The starting design was an 83-residue minibinder that sat along an exposed strand of its target, small nuclear ribonucleoprotein G from green plants (Viridiplantae).

The target sequence was: MSRSGQPPDLKKYMDKKLQIKLNANRLVVGTLRGFDQFMNLVVDNTVEVNGNEKTDIGMVVIRGNSVVTVEALEPVGRMQ

The binder began as: GNLEFDPDAYENLMERANEKAVERLKELHERLREKYKENGIEIRMRIEDGLVLFLIYAAEDEEIQEEAREELMEEVVEILKQQ

Structure prediction before any mutation:
């Protein structure tokens, strides 16, 4: 049956500025500093975008089950 | 009694691994808060809907604040690498 939980290979995204969509339509932008096999992410210099407002939230650990999408905002190797 | 793969059991195992990471983050937070308390630095940890936020406040010394931030970052990343 359907199987979830094959994480993408995030090594190419290390130290890249990412846009990360979370559950409940939350959106954060920041620099990827670490991850684990469960897609928990360490993001630094993080800004949360709430409609018209951007809030600096600093260093954030994002739990993997809250991540909907991850998009690089700068080139990642050969993925141009 | 079947011994089939149980998707709910797999999901529960992943949640327990995440709980262990959060507990290690809590222990790290307590240790660094105590370490930097005498420098006038306050480190707050908040857990919100899928996020663990670390907020660092310093009244006076930006260099010590940056040192604390860098140390916190390095140790948080290390905790995740050990997962």
């Amino acid at each position: 049956m359907s199987r979830s939980g094959q994480p993408p290979d995030l090594k190419k995204y290390m130290d890249k500025k990412l846009q990360i969509k979370l559950n409940a339509n939350r959106l954060v932008v920041g620099t990827l500093r670490g991850f684990d096999q469960f897609m928990n992410l360490v993001v630094d210099n993080t800004v949360e975008v709430n409609g018209n407002e951007k809030t600096d939230i600093g260093m954030v650990v994002i739990r993997g089950n809250s991540v909907v999408t991850v998009e690089a905002l700068e080139p990642v190797g050969r993925m141009q | 009694g079947n011994l089939e793969f149980d998707p709910d059991a797999y999901e529960n195992l992943m949640e327990r691994a995440n709980e262990k990471a959060v507990e290690r983050l809590k222990e790290l937070h307590e240790r660094l808060r105590e370490k930097y308390k005498e420098n006038g630095i306050e480190i707050r940890m908040r857990i919100e809907d899928g996020l663990v936020l670390f907020l660092i406040y310093a009244a006076e010394d930006e260099e010590i604040q940056e040192e604390a931030r860098e140390e916190l970052m390095e140790e948080v990343v290390e905790i995740l690498k050990q997962q």

Every structure here was modelled, and every statement about binding is a prediction drawn from those models, with nothing measured.

The binder's Gly50, Val52 and Phe54, leading into and along its second strand, paired backbone to backbone with target Arg63, Val61 and Met59. Its first helix reached target Phe38 and Asn40, while its second lay across target Arg33, Val42, Asp44 and Met59. Each step changed the best design so far, which I will call the template.

The first step was I47A+R69V. Binder Ile47, in the first strand, had no steady target contact, while Arg69, in the second helix, formed a salt bridge with target Asp44. The pair was predicted to destabilize the complex severely and was dropped. The binder could no longer be placed with confidence. The lost charge pair was a plausible cause, though this step alone could not separate the changes.

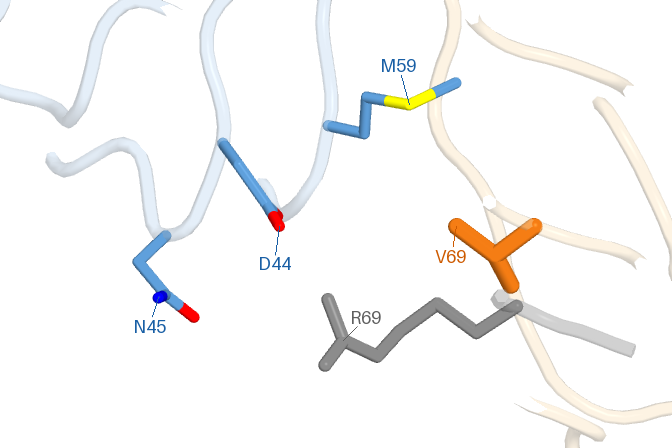
R69V is shown near target Asp44, Asn45 and Met59, with the old side chain gray, the new one orange and the target's residues blue. These views use one predicted model apiece and draw its polar contacts as dashes; the discussion ignores those that don't recur across predictions.

Next came A17L, in the first helix, where alanine rested against target Phe38. Predicted affinity was left about as it was, so the template stood. Leucine met the same ring, and small gains and losses elsewhere apparently balanced out.

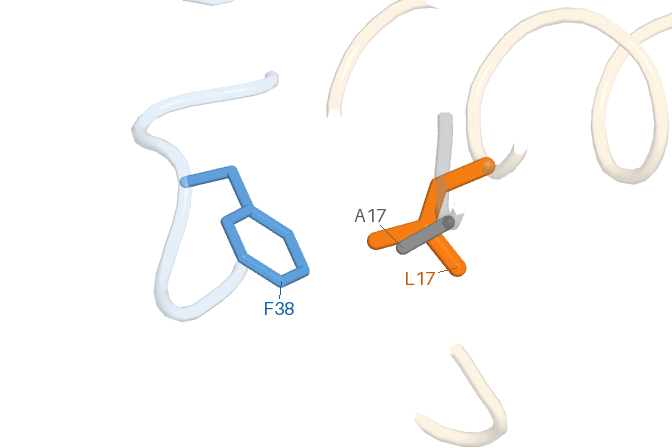
A17L is shown beside target Phe38.

N18R+G50Y replaced a first-helix asparagine that hydrogen-bonded to target Asn40 and the loop glycine paired with target Arg63. This variant's predicted affinity sank far below the template's, and no reliable pose emerged. Tyrosine may have strained the turn, or arginine may have been repelled by target Arg63, but neither was tested alone.

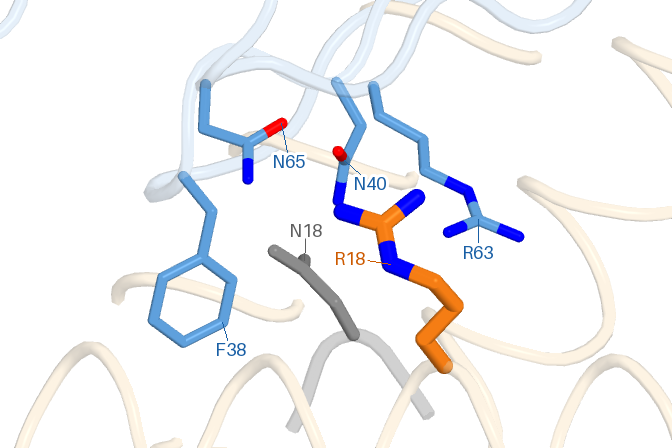
N18R is shown near target Phe38, Asn40, Arg63 and Asn65, with the variant laid onto the earlier design's pose.

M73W changed a second-helix methionine that nestled among target Arg33, Asp44 and Met59. It was predicted to destabilize the complex and was set aside. The binder's placement became uncertain, perhaps because a rigid indole could not fit where a flexible chain had.

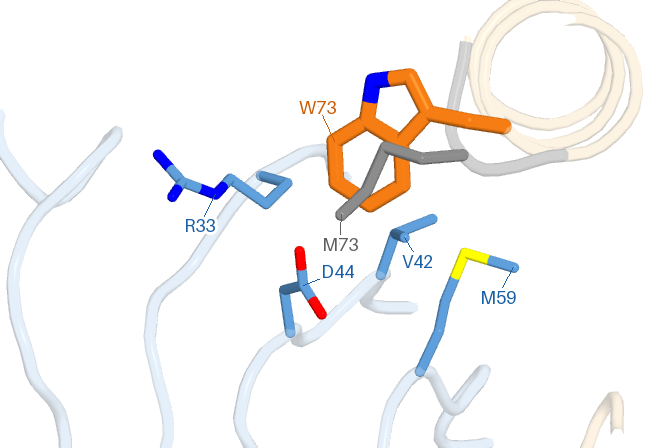
M73W is shown among target Arg33, Val42, Asp44 and Met59.

R69V then returned on its own, replacing the partner of target Asp44. It weakened predicted affinity drastically, and again no dependable pose was found. This change was therefore damaging without I47A, probably because valine cannot form the salt bridge and is also a poorer helix former.

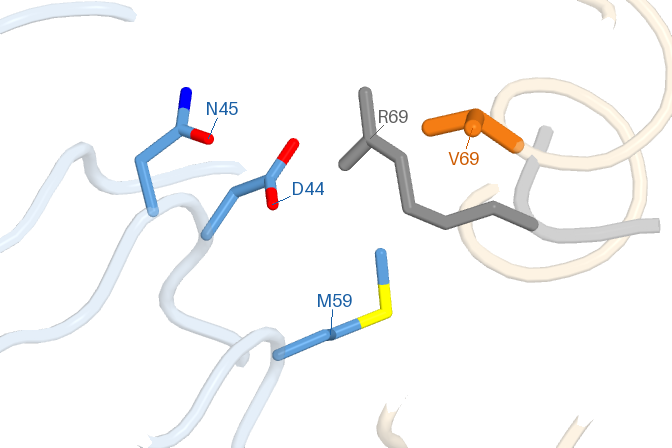
R69V is shown with target Asp44, Asn45 and Met59.

V52Y altered the strand residue whose backbone paired with target Val61. The variant's computed affinity fell below the template's. Tyrosine leaned on target Arg26 and hydrogen-bonded to it, but the pose shifted: binder Met14 and Ala17 left target Phe38, and binder Leu51 left target Val60. The ring seemed to gain its contact by unseating the binder.

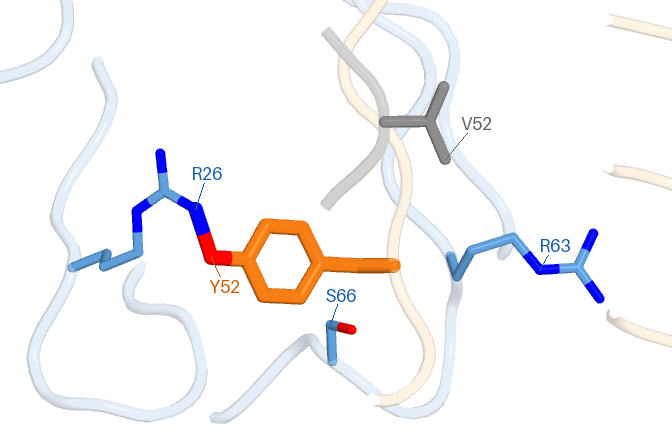
V52Y is shown near target Arg26, Arg63 and Ser66, with the old binder laid onto the new pose.

L51M changed the neighboring leucine, which lay against target Leu22, Val60 and Ile62. It was predicted to stabilize the complex and became the template. Methionine kept those partners and reached target Ile57. Binder Asp49 also gained a backbone hydrogen bond with target Arg26, and binder Leu53 met target Val60. A longer side chain probably covered this hydrophobic patch more fully.

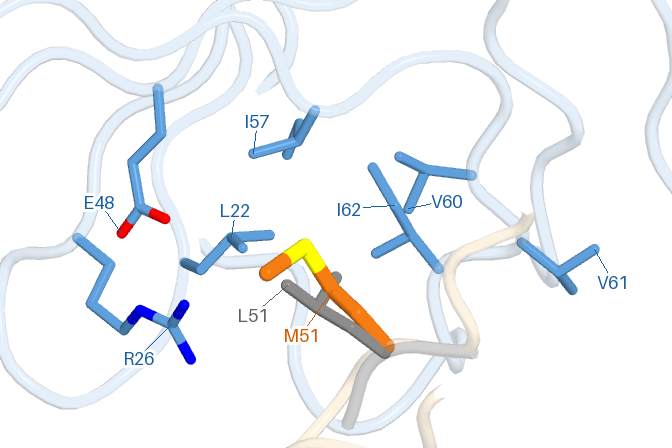
L51M is shown with target residues including Leu22, Ile57, Val60 and Ile62.

Farther along that strand, L55Q replaced a leucine in contact with target Ile57. It improved predicted affinity and was carried forward. Glutamine only grazed target Asp56 and Ile57, so the contacts did not explain the gain. A polar side chain may simply have suited the rim of the interface.

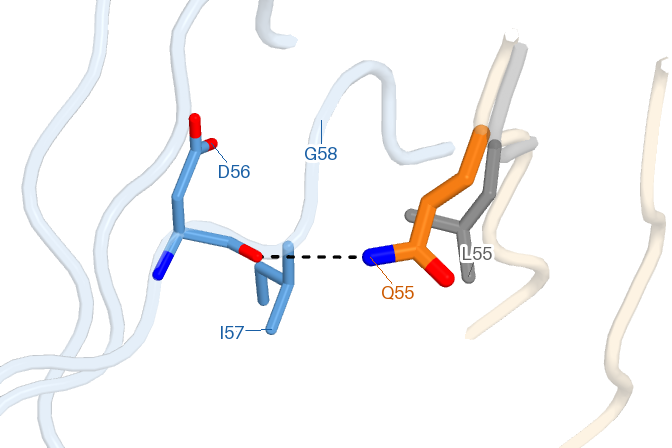
L55Q is shown beside target Asp56, Ile57 and Gly58.

M51Y revisited the methionine, which in this template touched target Leu22 and Ile62. The variant's expected affinity stayed level with the template's, and methionine remained. Tyrosine added target Ile57 and Val60 and hydrogen-bonded to target Arg26 and Glu48. However, the binder's own Glu48 lost a salt bridge with target Arg26, and binder Leu53 lost target Val60, so the trade was probably even.

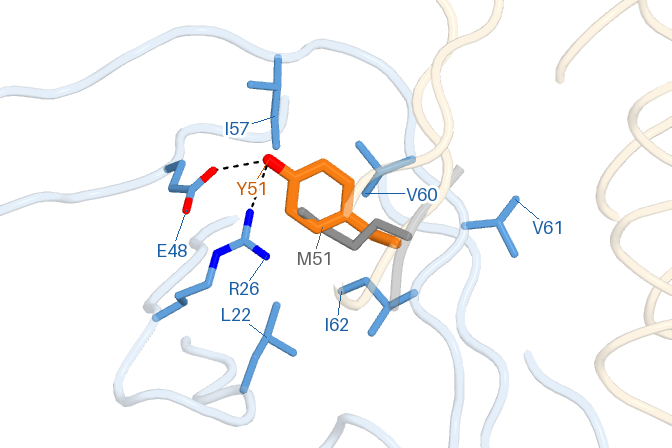
M51Y is shown with target residues including Leu22, Arg26, Glu48 and Ile62.

N18Q lengthened the asparagine that hydrogen-bonded to target Asn40 and met target Arg63 through packing and a backbone hydrogen bond. The modelled complex was about as stable as before, and the change was not kept. Glutamine hydrogen-bonded to both target residues, suggesting that either amide could serve.

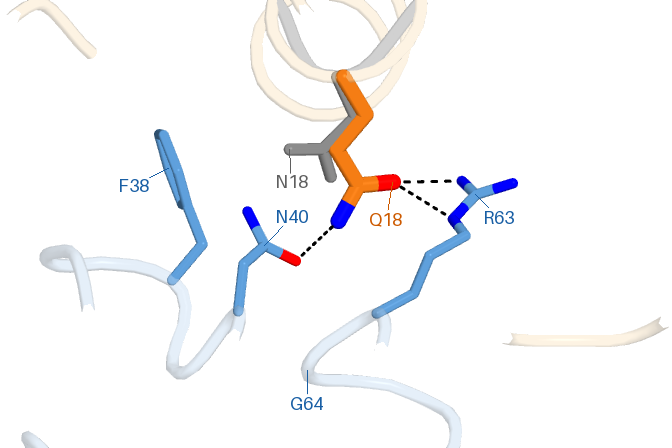
N18Q is shown near target Phe38, Asn40, Arg63 and Gly64.

R69K+Q83L changed the arginine paired with target Asp44 and the binder's terminal glutamine, which touched target Asp36 and Phe38 and made a backbone hydrogen bond with Gln37. The pair weakened predicted affinity and was discarded. Lysine preserved the salt bridge and added a hydrogen bond to target Asn45, but leucine merely brushed the glutamine's former partners, and binder Asn18 lost its bond to target Asn40. The loosened terminus was a likely cause, although lysine could not be cleared.

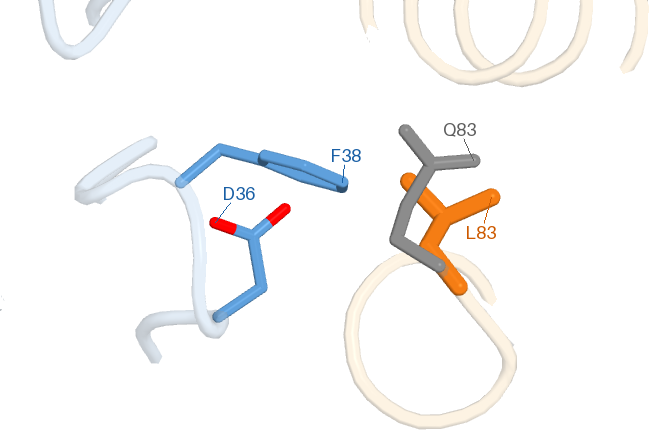
Q83L is shown beside target Asp36 and Phe38.

V52A trimmed the valine paired with target Val61. This variant's predicted affinity dropped below the template's. The backbone pairing survived, though binder Gln83 lost touch with target Phe38. Since tyrosine had also fared worse, valine's moderate size and strong preference for strands probably suited this position.

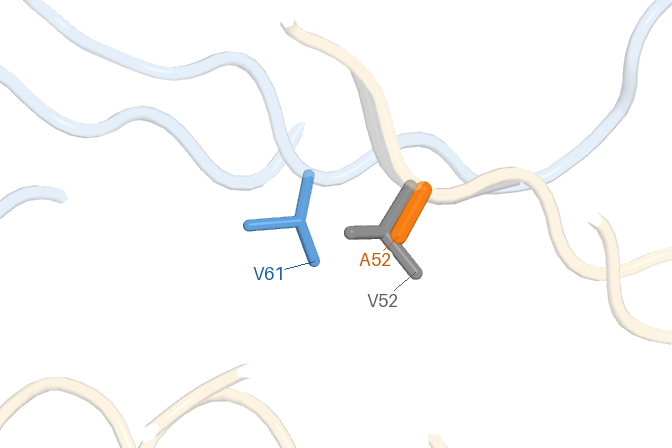
V52A is shown opposite target Val61.

V77W enlarged a second-helix valine that rested on target Val42. It was computed to destabilize the complex, so valine stayed. Tryptophan lay against target Gly34 and Phe35 instead, and binder Leu80 lost target Asp36. The ring may have crowded its neighbor one turn along the helix.

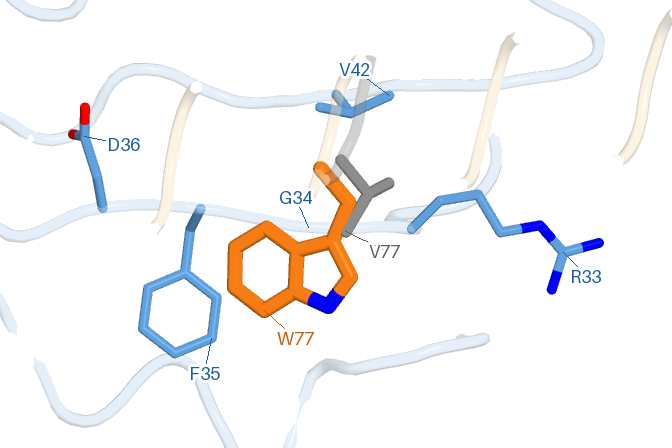
V77W is shown near target Arg33, Gly34, Phe35, Asp36 and Val42.

E19D shortened a first-helix glutamate that only skimmed target Arg63. It left predicted affinity much the same and was not adopted. Aspartate made no lasting contact, and there had apparently been little to lose.

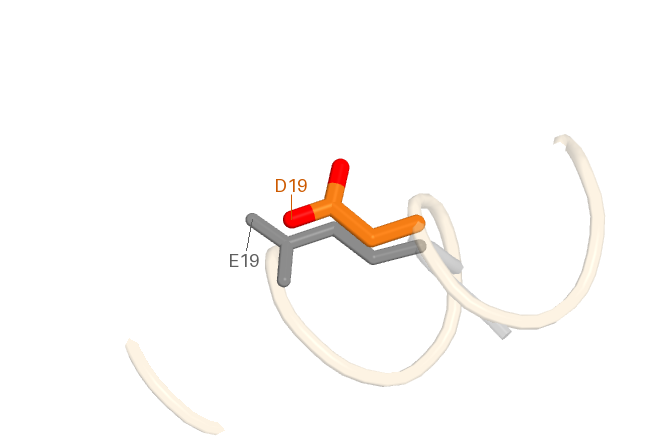
E19D is shown with no target residue close enough to be drawn.

A21L+E75G changed one residue in each helix, neither in steady contact with the target. The variant's predicted affinity rose above the template's, and both changes were carried forward. Leu21 settled against target Asn40, while Gly75 stayed out of contact. Binder Met14 gained target Asn65, binder Met73 gained target Val42, and binder Gln55 hydrogen-bonded to the backbone of target Ile57. In exchange, binder Asn18 and Leu80 lost their contacts with target Asn40, and binder Val77 lost target Val42. Leucine may have filled a gap, but neither change could be credited alone.

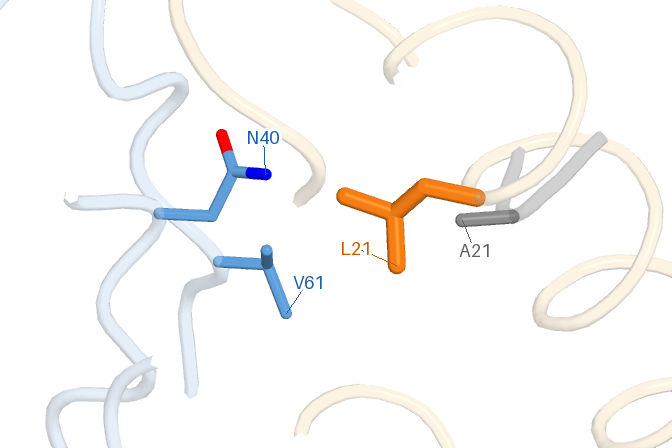
A21L is shown near target Asn40 and Val61.

V76E+L80F changed two second-helix residues that both touched target Val42, the leucine also meeting target Phe35, Asp36 and Leu41. The pair was predicted to destabilize the complex greatly and was rejected. Phenylalanine spread farther, to target Gly34, Asn40 and Val61, while glutamate lay against target Met59 and Val61. Binder Met73 lost target Val42 and Asp44, and binder Asn18 no longer rested on target Arg63. A charge among hydrophobic groups, crowding by the ring, or both could have been responsible.

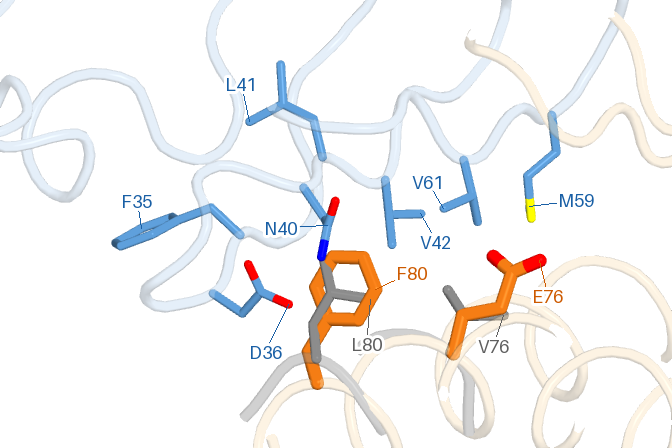
V76E+L80F is shown with target residues including Phe35, Val42, Met59 and Val61.

E4D altered a loop residue near the binder's amino terminus that had no steady target contact. Expected affinity was essentially unchanged, and the template stood. Aspartate found no partner either, which probably explained the indifference.

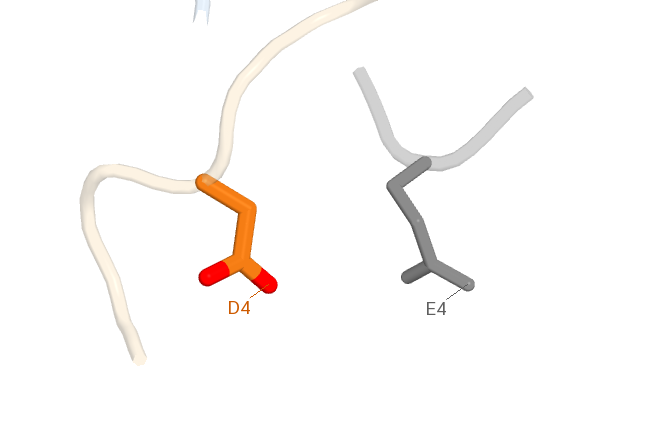
E4D is shown with the old binder laid onto the new pose and no target residue near enough to be drawn.

L53I exchanged a strand leucine lying on target Ile57 and Val60 for its isomer. The variant's modelled affinity held level with the template's, so leucine was retained. Isoleucine kept both partners, although binder Gln55 lost its hydrogen bond to target Ile57. Either side chain seemed able to cover the patch.

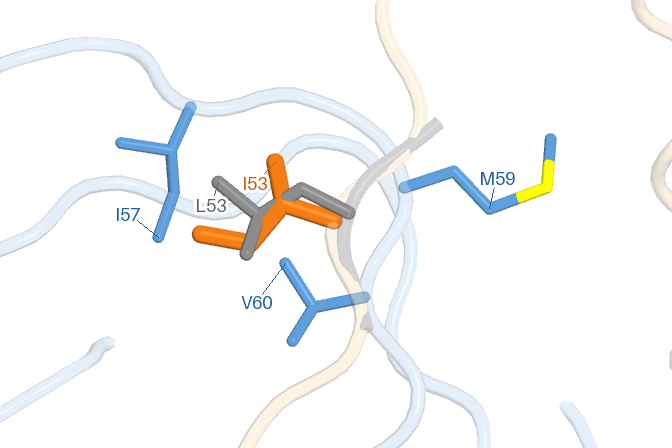
L53I is shown beside target Ile57, Met59 and Val60.

The best design overall thus carried A21L+L51M+L55Q+E75G. It had a confidently modelled interface and was predicted to bind far better than the starting design.

Its sequence was: GNLEFDPDAYENLMERANEKLVERLKELHERLREKYKENGIEIRMRIEDGMVLFQIYAAEDEEIQEEAREELMEGVVEILKQQ

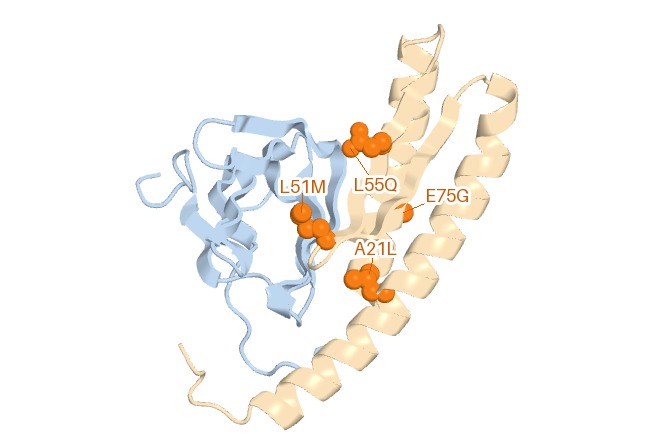
The whole final complex is shown with the target pale blue, the binder pale orange and the side chains that differ from the start as orange spheres.

So what did this target want? The predictions favored a binder that paired Gly50, Val52 and Phe54 with the target's exposed strand, keeping valine at 52 over a larger or smaller residue. Over the hydrophobic patch of target Leu22, Ile57, Val60 and Ile62, they favored a long side chain at binder position 51, methionine or tyrosine, with leucine or isoleucine at 53. At 55, glutamine did better than leucine.

On the binder's first helix, they favored Met14 and either alanine or leucine at 17 against target Phe38, an amide at 18, and Leu21, though that was tested only with Gly75. On the second, they favored a positive charge at 69 facing target Asp44 and moderate hydrophobic side chains at 73, 76, 77 and 80, followed by Gln83 on the target's Asp36 to Phe38 stretch.

They argued against valine at binder position 69, tryptophan at 73 or 77, and the pairs N18R+G50Y, R69K+Q83L and V76E+L80F. Several larger side chains reached more of the target while established contacts were lost elsewhere, so extra reach alone did not ensure a better prediction.